A lone cysteine sat near the end of a helix in the target, an acylphosphatase from Actinomycetes. Around it lay the site for a nanobody binder: a helix face rich in small side chains, a short loop and the edge of a β-strand. None of these nanobodies was made or tested, so every structure and every effect on binding is a prediction.

Target sequence: MTGEATSRAERLRAVVHGRVQGVGFRWSVGRELSRLGLRGSAENLADGTVVVTATGPRAGVDGLVAWLCGDATPGEVVRVDVDRGPEAGGPSSGGS

Starting nanobody: EVQLVESGGGLVQAGGSLRLSCAASGFTFRIVLMGWYRQAPGKQRVVVASISSDGSTYYPDSVKGRFTISRDNAKNTVYLQMNSLKPEDTAVYYCAKLGQRGNIYEPHWGQGTQVTVSS

The predicted pose of the binder on its target:
């Protein structure tokens, strides 16, 4: 455990599965990103999922994952596919 | 097999304190994001605290300053210290493993422990 690691920016791409489109989910994600001090967005995908992208402090990214995994989101989240890592100028998809 | 066993709930007067414990097994505890959630009757289960492998914590505003999550990696246990309890905190509290399976986060839940705060 270290407080210094929490100041580094992280990036996250989360694909959220479940009943998450047409229920106010993207608006709620935008609000939660702001509360967590994260930059990012949410976008509906054609397969019925929502992709959430975010950057900011690791503690904020951890909070976003915890929020997405609970039931406080509108609709019903069944699974979250997460790709996350340091925001260090490397490939945006390479964190897996 | 993942197992999460919560304990420490009960009936407490408003303004009081409780400490919840969650004994974890069946996974590599020290590298996993852990959380406490609560669900009041007829309501959604919502996060009240999370703690990362490096000890970083998150709290929603509704409990910030009153609740403290901690972990003991030697005992595979996560704790929730709840102070200044209010009737609104009445809920079943769940421990959660927010781990990965490859790139997939599928939360695992304990059975829950009831916290009832009376005025």
């Amino acid at each position: 455990m270290t407080g210094e690691a929490t100041s580094r920016a992280e990036r996250l791409r989360a694909v959220v599965h479940g009943r998450v489109q047409g229920v106010g989910f993207r608006w709620s994600v935008g609000r939660e990103l702001s509360r967590l001090g994260l930059r990012g967005s949410a976008e509906n995908l054609a397969d019925g999922t929502v992709v959430v992208t975010a950057t900011g402090p690791r503690a904020g990214v951890d909070g976003l994952v915890a929020w997405l995994c609970g039931d406080a989101t509108p609709g019903e989240v069944v699974r979250v596919d997460v790709d996350r890592g340091p925001e260090a100028g490397g490939p945006s998809s390479g964190g897996s | 097999e993942v197992q999460l066993v919560e304990s420490g709930g009960g009936l407490v007067q408003a303004g009081g304190s409780l400490r919840l414990s969650c004994a974890a097994s069946g996974f590599t505890f020290r590298i996993v994001l852990m959380g406490w959630y609560r669900q009041a009757p007829g309501k959604q289960r919502v996060v009240v605290a999370s703690i990362s492998s490096d000890g970083s914590t998150y709290y929603p505003d509704s409990v910030k300053g009153r609740f403290t999550i901690s972990r003991d990696n030697a005992k595979n246990t996560v704790y929730l210290q709840m102070n200044s309890l209010k009737p609104e905190d009445t809920a079943v509290y769940y421990c959660a493993k927010l781990g990965q399976r490859g790139n997939i986060y599928e939360p695992h839940w304990g059975q829950g422990t009831q916290v009832t705060v009376s005025s």

Numbering runs sequentially along each chain, without an antibody scheme. At the start, the nanobody's framework met target Ala66, Gly70 and Asp71, its CDR1 and CDR2 loops faced the helix, and CDR3 paired with the strand at target Val80 and Val82. Each variant was compared with its parent, the best design up to that point.

The first replacement was Asp54→His in CDR2, where the aspartate formed a salt bridge with target Arg58. Predicted affinity fell. The variant could not be placed reliably on the target, but a mostly neutral histidine would be a poor substitute for a negative charge beside an arginine.

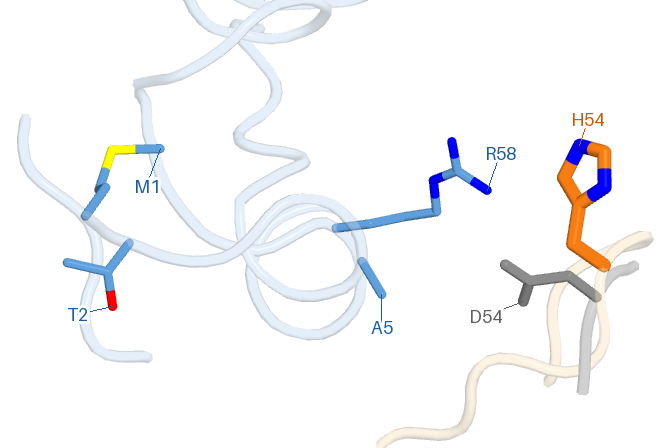
Asp54→His near target Arg58, with the old side chain in gray, the new one in orange and target residues in blue. Here and below, any dashes link polar atoms that lie close in one sampled model; some don't hold up in repeat predictions, and the text doesn't count them.

Asp54→Ser exchanged the same partner of target Arg58 for a small hydroxyl side chain. This was predicted to weaken binding greatly, and no dependable pose emerged. The missing charge was again the likely cause, though the contacts did not explain why serine fared worse than histidine.

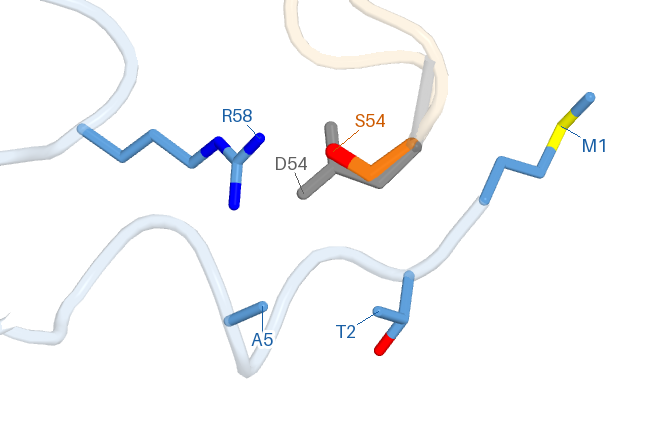
Asp54→Ser beside target Arg58, overlaid on the parent's pose.

Leu33→Arg/Ser50→Lys/Asp54→Met changed a CDR1 leucine lying against target Asp62 and Val65, a CDR2 serine grazing Asp62, and the salt-bridging aspartate. Predicted affinity dropped steeply, leaving the binding mode uncertain. Two long cations may have been too crowded to benefit from target Asp62, although losing the aspartate could have been enough by itself.

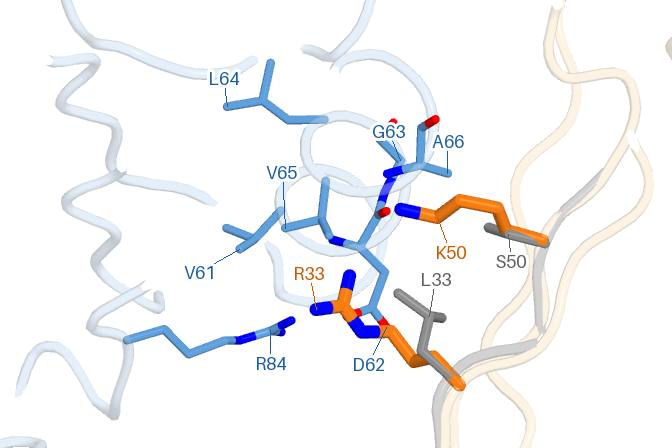
Leu33→Arg and Ser50→Lys on the parent's pose, near target Asp62, Val65 and Ala66.

In CDR3 came Leu98→Phe/Asn103→Val/Tyr105→Arg. The leucine touched target Ala66 and Cys69, and the asparagine's backbone bonded to target Val82. The tyrosine covered target Val65 and Val82 while its backbone paired with Val80. The combination was predicted to weaken binding severely and gave no trustworthy complex. Putting a charge over two valines was a plausible cost, inseparable here from the other changes.

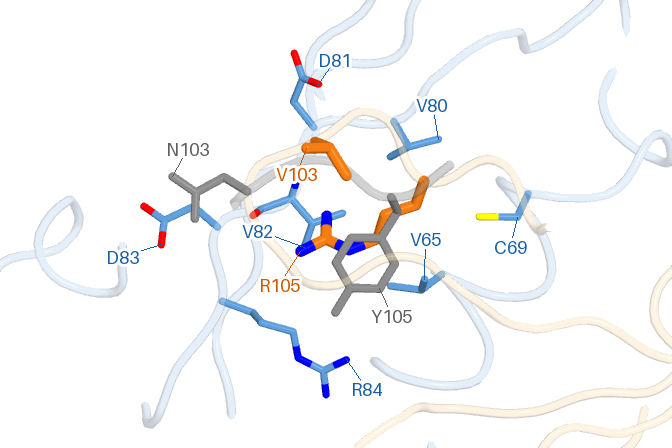
Tyr105→Arg and Asn103→Val on the parent's pose, with target Val65, Val80 and Val82.

Phe29→Gly/Leu33→Ile/Asn103→Ser involved a phenylalanine with no lasting target contact, the leucine on target Asp62 and Val65, and the asparagine opposite target Val82. A large fall in predicted affinity followed, with no settled pose. Glycine may have loosened CDR1, or isoleucine's branching may have fitted the helix poorly.

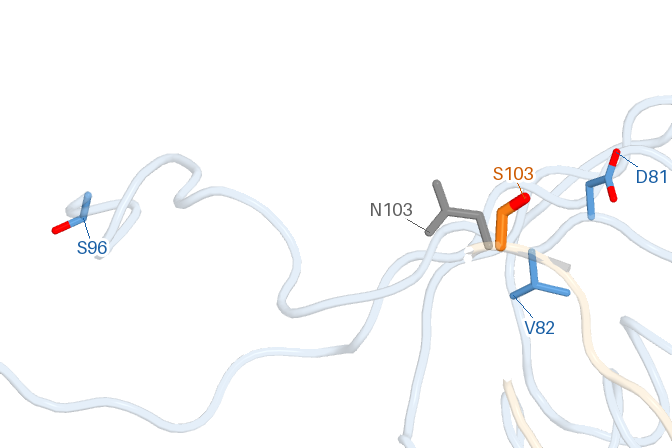
Asn103→Ser beside target Asp81 and Val82.

With Ser52→His/Ser53→Lys/Asn103→Met, the same asparagine changed alongside two CDR2 serines that brushed target Asp62 and Arg58, respectively. Binding was predicted to weaken sharply. No reliable structure showed why, but larger residues might have crowded the helix, and the lysine might have repelled target Arg58.

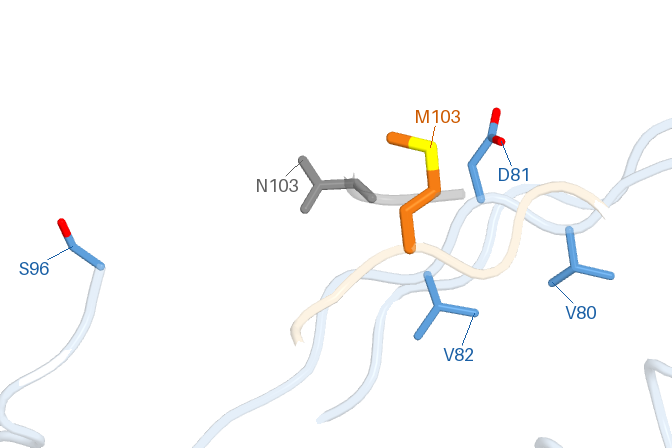
Asn103→Met alongside target Val80, Asp81 and Val82.

Next was Ser50→Lys/Tyr58→Arg/Ile104→His. The serine skimmed target Asp62, the nanobody's Tyr58 rested on target Leu36 and Gly63, and the isoleucine leaned on target Arg79. Predicted affinity fell far below the parent's, and the placement was unresolved. A helix glycine leaves a flat patch that suits an aromatic ring, so removing the tyrosine may have contributed.

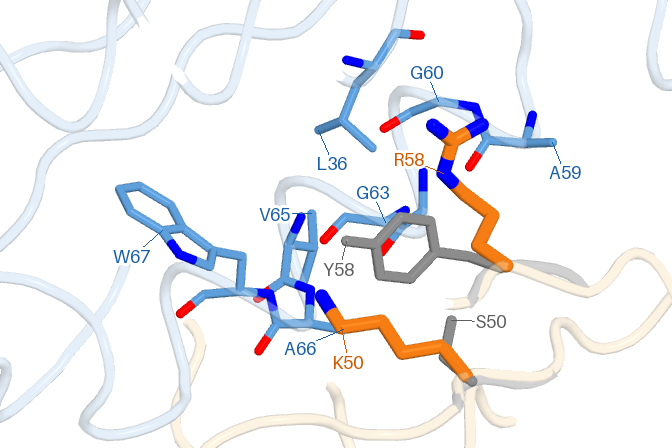
Tyr58→Arg and Ser50→Lys on the parent's pose, facing target Leu36, Asp62 and Gly63.

Asp54→Leu gave the partner of target Arg58 a similar shape made of hydrocarbon. It was predicted to weaken binding, without a convincing pose. Taken with histidine and serine, it suggested that the charge was what mattered at this position.

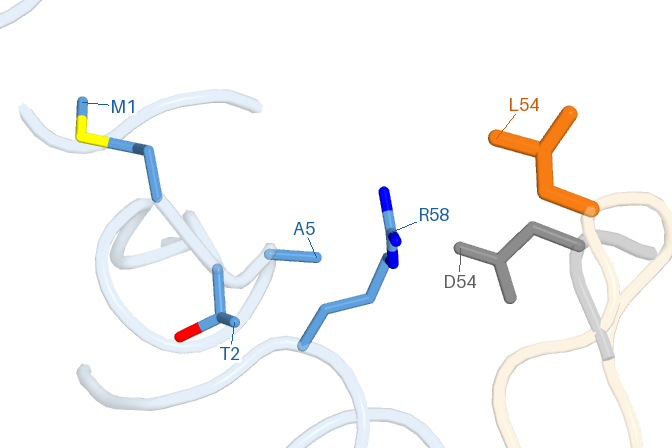
Asp54→Leu next to target Arg58.

Ser53→Gln/Tyr105→Trp/Glu106→Asp kept each residue in its chemical family. The serine lightly touched target Arg58, the tyrosine lay over target Val65 and Val82, and the glutamate met target Arg79. Predicted affinity declined, and the complex was poorly defined. Tryptophan may have been too bulky, or aspartate too short to reach its neighbour.

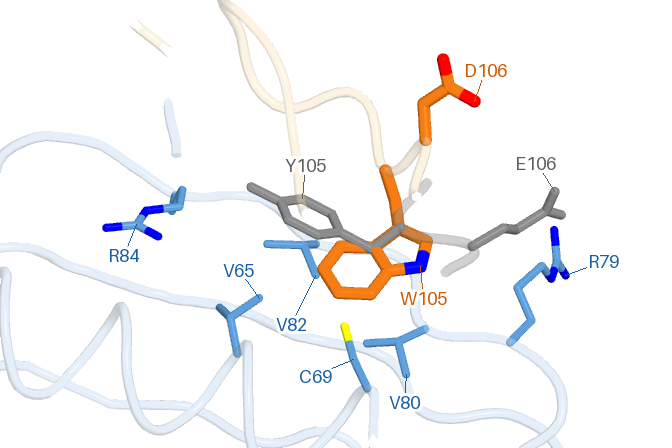
Tyr105→Trp and Glu106→Asp among target Val65, Arg79 and Val82.

Asn103→His altered only the residue whose backbone bonded to target Val82. Predicted affinity was essentially unchanged, and the parent stayed. Histidine kept the bond, while nanobody Ser56 gained a contact with target Arg58. A main-chain interaction probably left some freedom in the side chain.

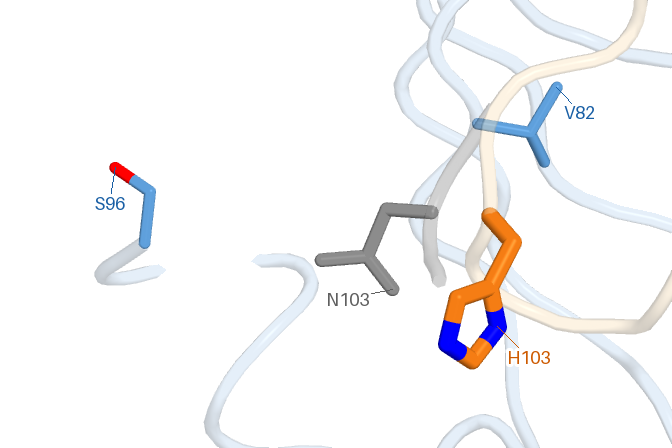
Asn103→His at target Val82.

Leu33→His/Arg101→Gly/Ile104→Thr replaced the leucine on target Asp62 and Val65, a CDR3 arginine without a persistent contact, and the isoleucine against target Arg79. Predicted affinity rose greatly, and this became the parent.

Thr104 still touched target Arg79 and added a hydrogen bond to target Asp81, whereas neither His33 nor Gly101 held a steady contact. Elsewhere, nanobody Ser56 met target Arg58 and hydrogen-bonded to Asp62, and nanobody Tyr37 lost its packing against target Ala66. Threonine, branched like isoleucine but bearing a hydroxyl, plausibly suited this charged strand, though the gain belonged to all three replacements as a set.

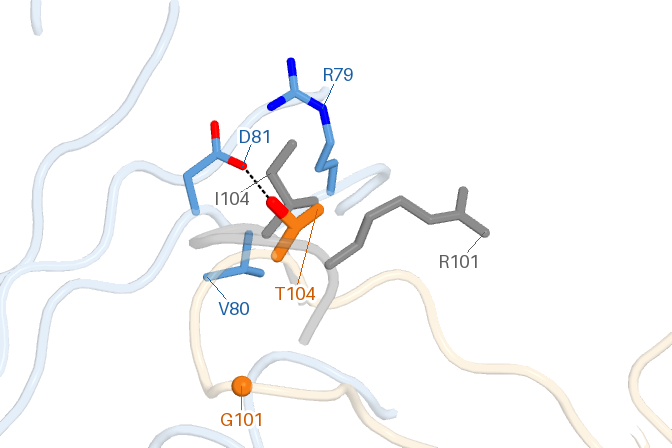
Ile104→Thr and Arg101→Gly near target Arg79, Val80 and Asp81.

On the new parent, Leu98→Ile rearranged a side chain that touched target Cys69. It was predicted to weaken binding substantially. Isoleucine only grazed target Val65, Ala66 and Cys69, and nanobody Ser56 lost its bond to target Asp62, although Tyr37 regained its packing on target Ala66. Branching closer to the backbone apparently spoiled the fit against the helix.

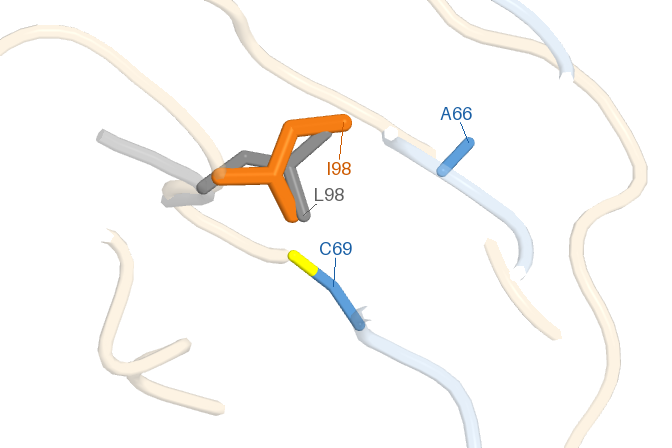
Leu98→Ile opposite target Ala66 and Cys69.

In Ser50→Asp/Ser56→Arg/Thr104→Arg, the first serine had brushed target Asp62 and Ala66, the second had engaged target Arg58 and Asp62, and the threonine had spanned target Arg79 and Asp81. Predicted affinity plunged, with no credible pose. Each new charge would have sat near a like charge on the target, so repulsion may have compounded the loss of two hydrogen-bonding hydroxyls.

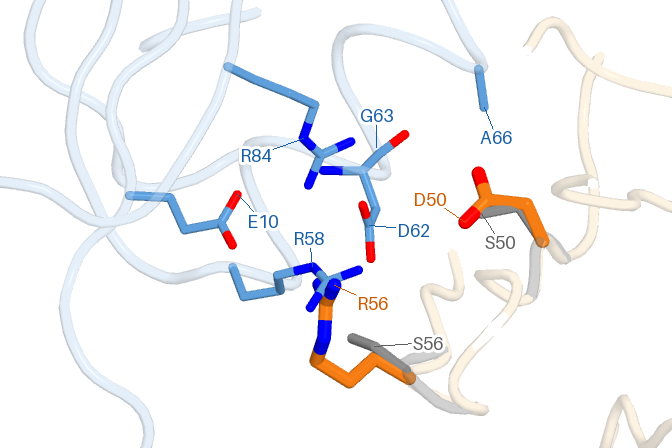
Ser56→Arg and Ser50→Asp on the parent's pose, near target Arg58, Asp62 and Ala66.

Ser56→Thr added a methyl group to the serine that touched target Arg58 and bonded to Asp62. Binding was predicted to weaken. Threonine kept the arginine contact but lost the hydrogen bond, perhaps because the methyl redirected its hydroxyl. Nanobody Tyr37 again settled against target Ala66, evidently without making up the difference.

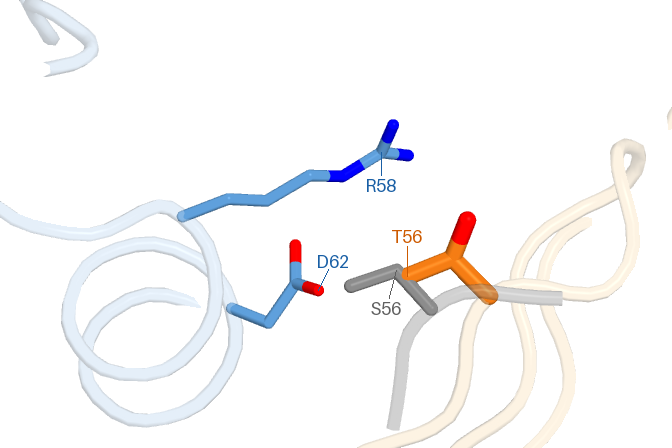
Ser56→Thr with target Arg58 and Asp62.

Val32→Ala/Ser56→Thr/Asn103→Asp combined that replacement with changes to a CDR1 valine lacking any stable target contact and the asparagine paired with target Val82. The trio was predicted to strengthen binding and was carried forward. Ala32 made no steady contact, Thr56 touched target Arg58 without bonding to Asp62, and Asp103 preserved the backbone pairing. Since threonine alone had been unfavourable, one or both companions probably outweighed it, in a way the contacts did not reveal.

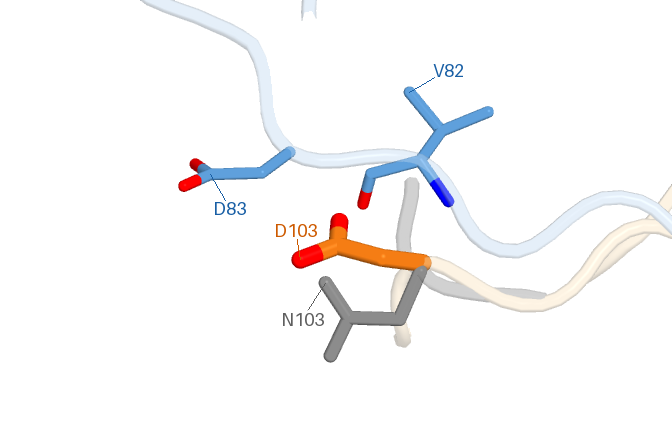
Asn103→Asp beside target Val82 and Asp83.

His33→Leu returned the original residue to a position where histidine had no consistent target contact. Predicted affinity rose, and the leucine was kept. It lay against target Asp62, and new packing joined nanobody Asp54, Thr56 and Leu98 to target Arg58, Ala59 and Ala66, respectively. Nanobody Tyr58 lost a contact with target Asp62, as did Tyr105 with target Cys69. Leucine seemed to seat better on the helix, suggesting that the earlier triple replacement had gained in spite of its histidine.

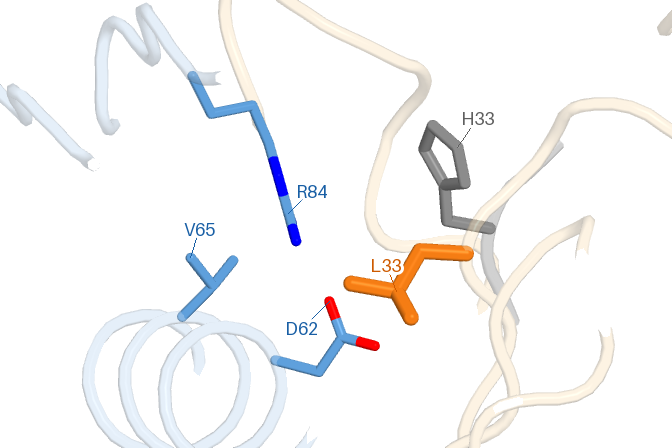
His33→Leu near target Asp62, Val65 and Arg84.

That variant was the best overall, with predicted affinity far above the start's and a confidently modelled interface. It carried Val32→Ala/Ser56→Thr/Arg101→Gly/Asn103→Asp/Ile104→Thr.

Final nanobody: EVQLVESGGGLVQAGGSLRLSCAASGFTFRIALMGWYRQAPGKQRVVVASISSDGTTYYPDSVKGRFTISRDNAKNTVYLQMNSLKPEDTAVYYCAKLGQGGDTYEPHWGQGTQVTVSS

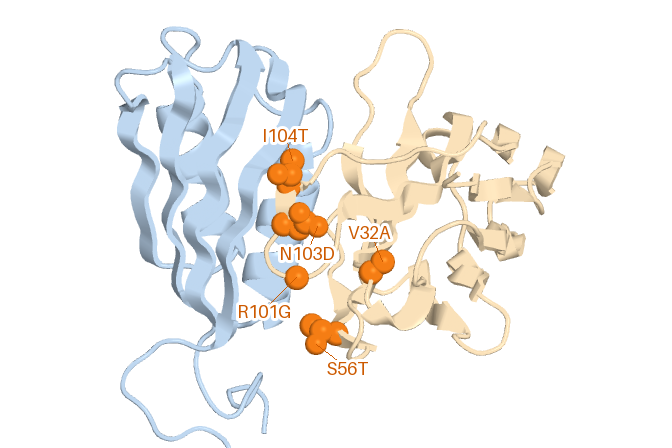
The final complex, with the target in pale blue, the nanobody in pale orange and side chains that differ from the start as orange spheres.

Along the target's helix, the predictions favoured a binder with a negative charge at position 54 for target Arg58, and leucines at 33 and 98 against target Asp62 and Ala66. They also favoured designs that kept Tyr58 over target Leu36 and Gly63 and Tyr105 over target Val65 and Val82, though neither tyrosine was changed alone. Along the strand, the preferred design used the backbones of 103 and 105 to pair with target Val82 and Val80, with a small hydroxyl side chain at 104 reaching target Asp81. Framework Tyr37, Gln44, Arg45 and Val47 held the helix end and loop but were never varied.

The predictions went against neutral residues at 54, isoleucine at 98, histidine at 33 and threonine at 56 on its own. They also disfavoured every combination that put a new lysine or arginine into the interface, even beside the target's aspartates.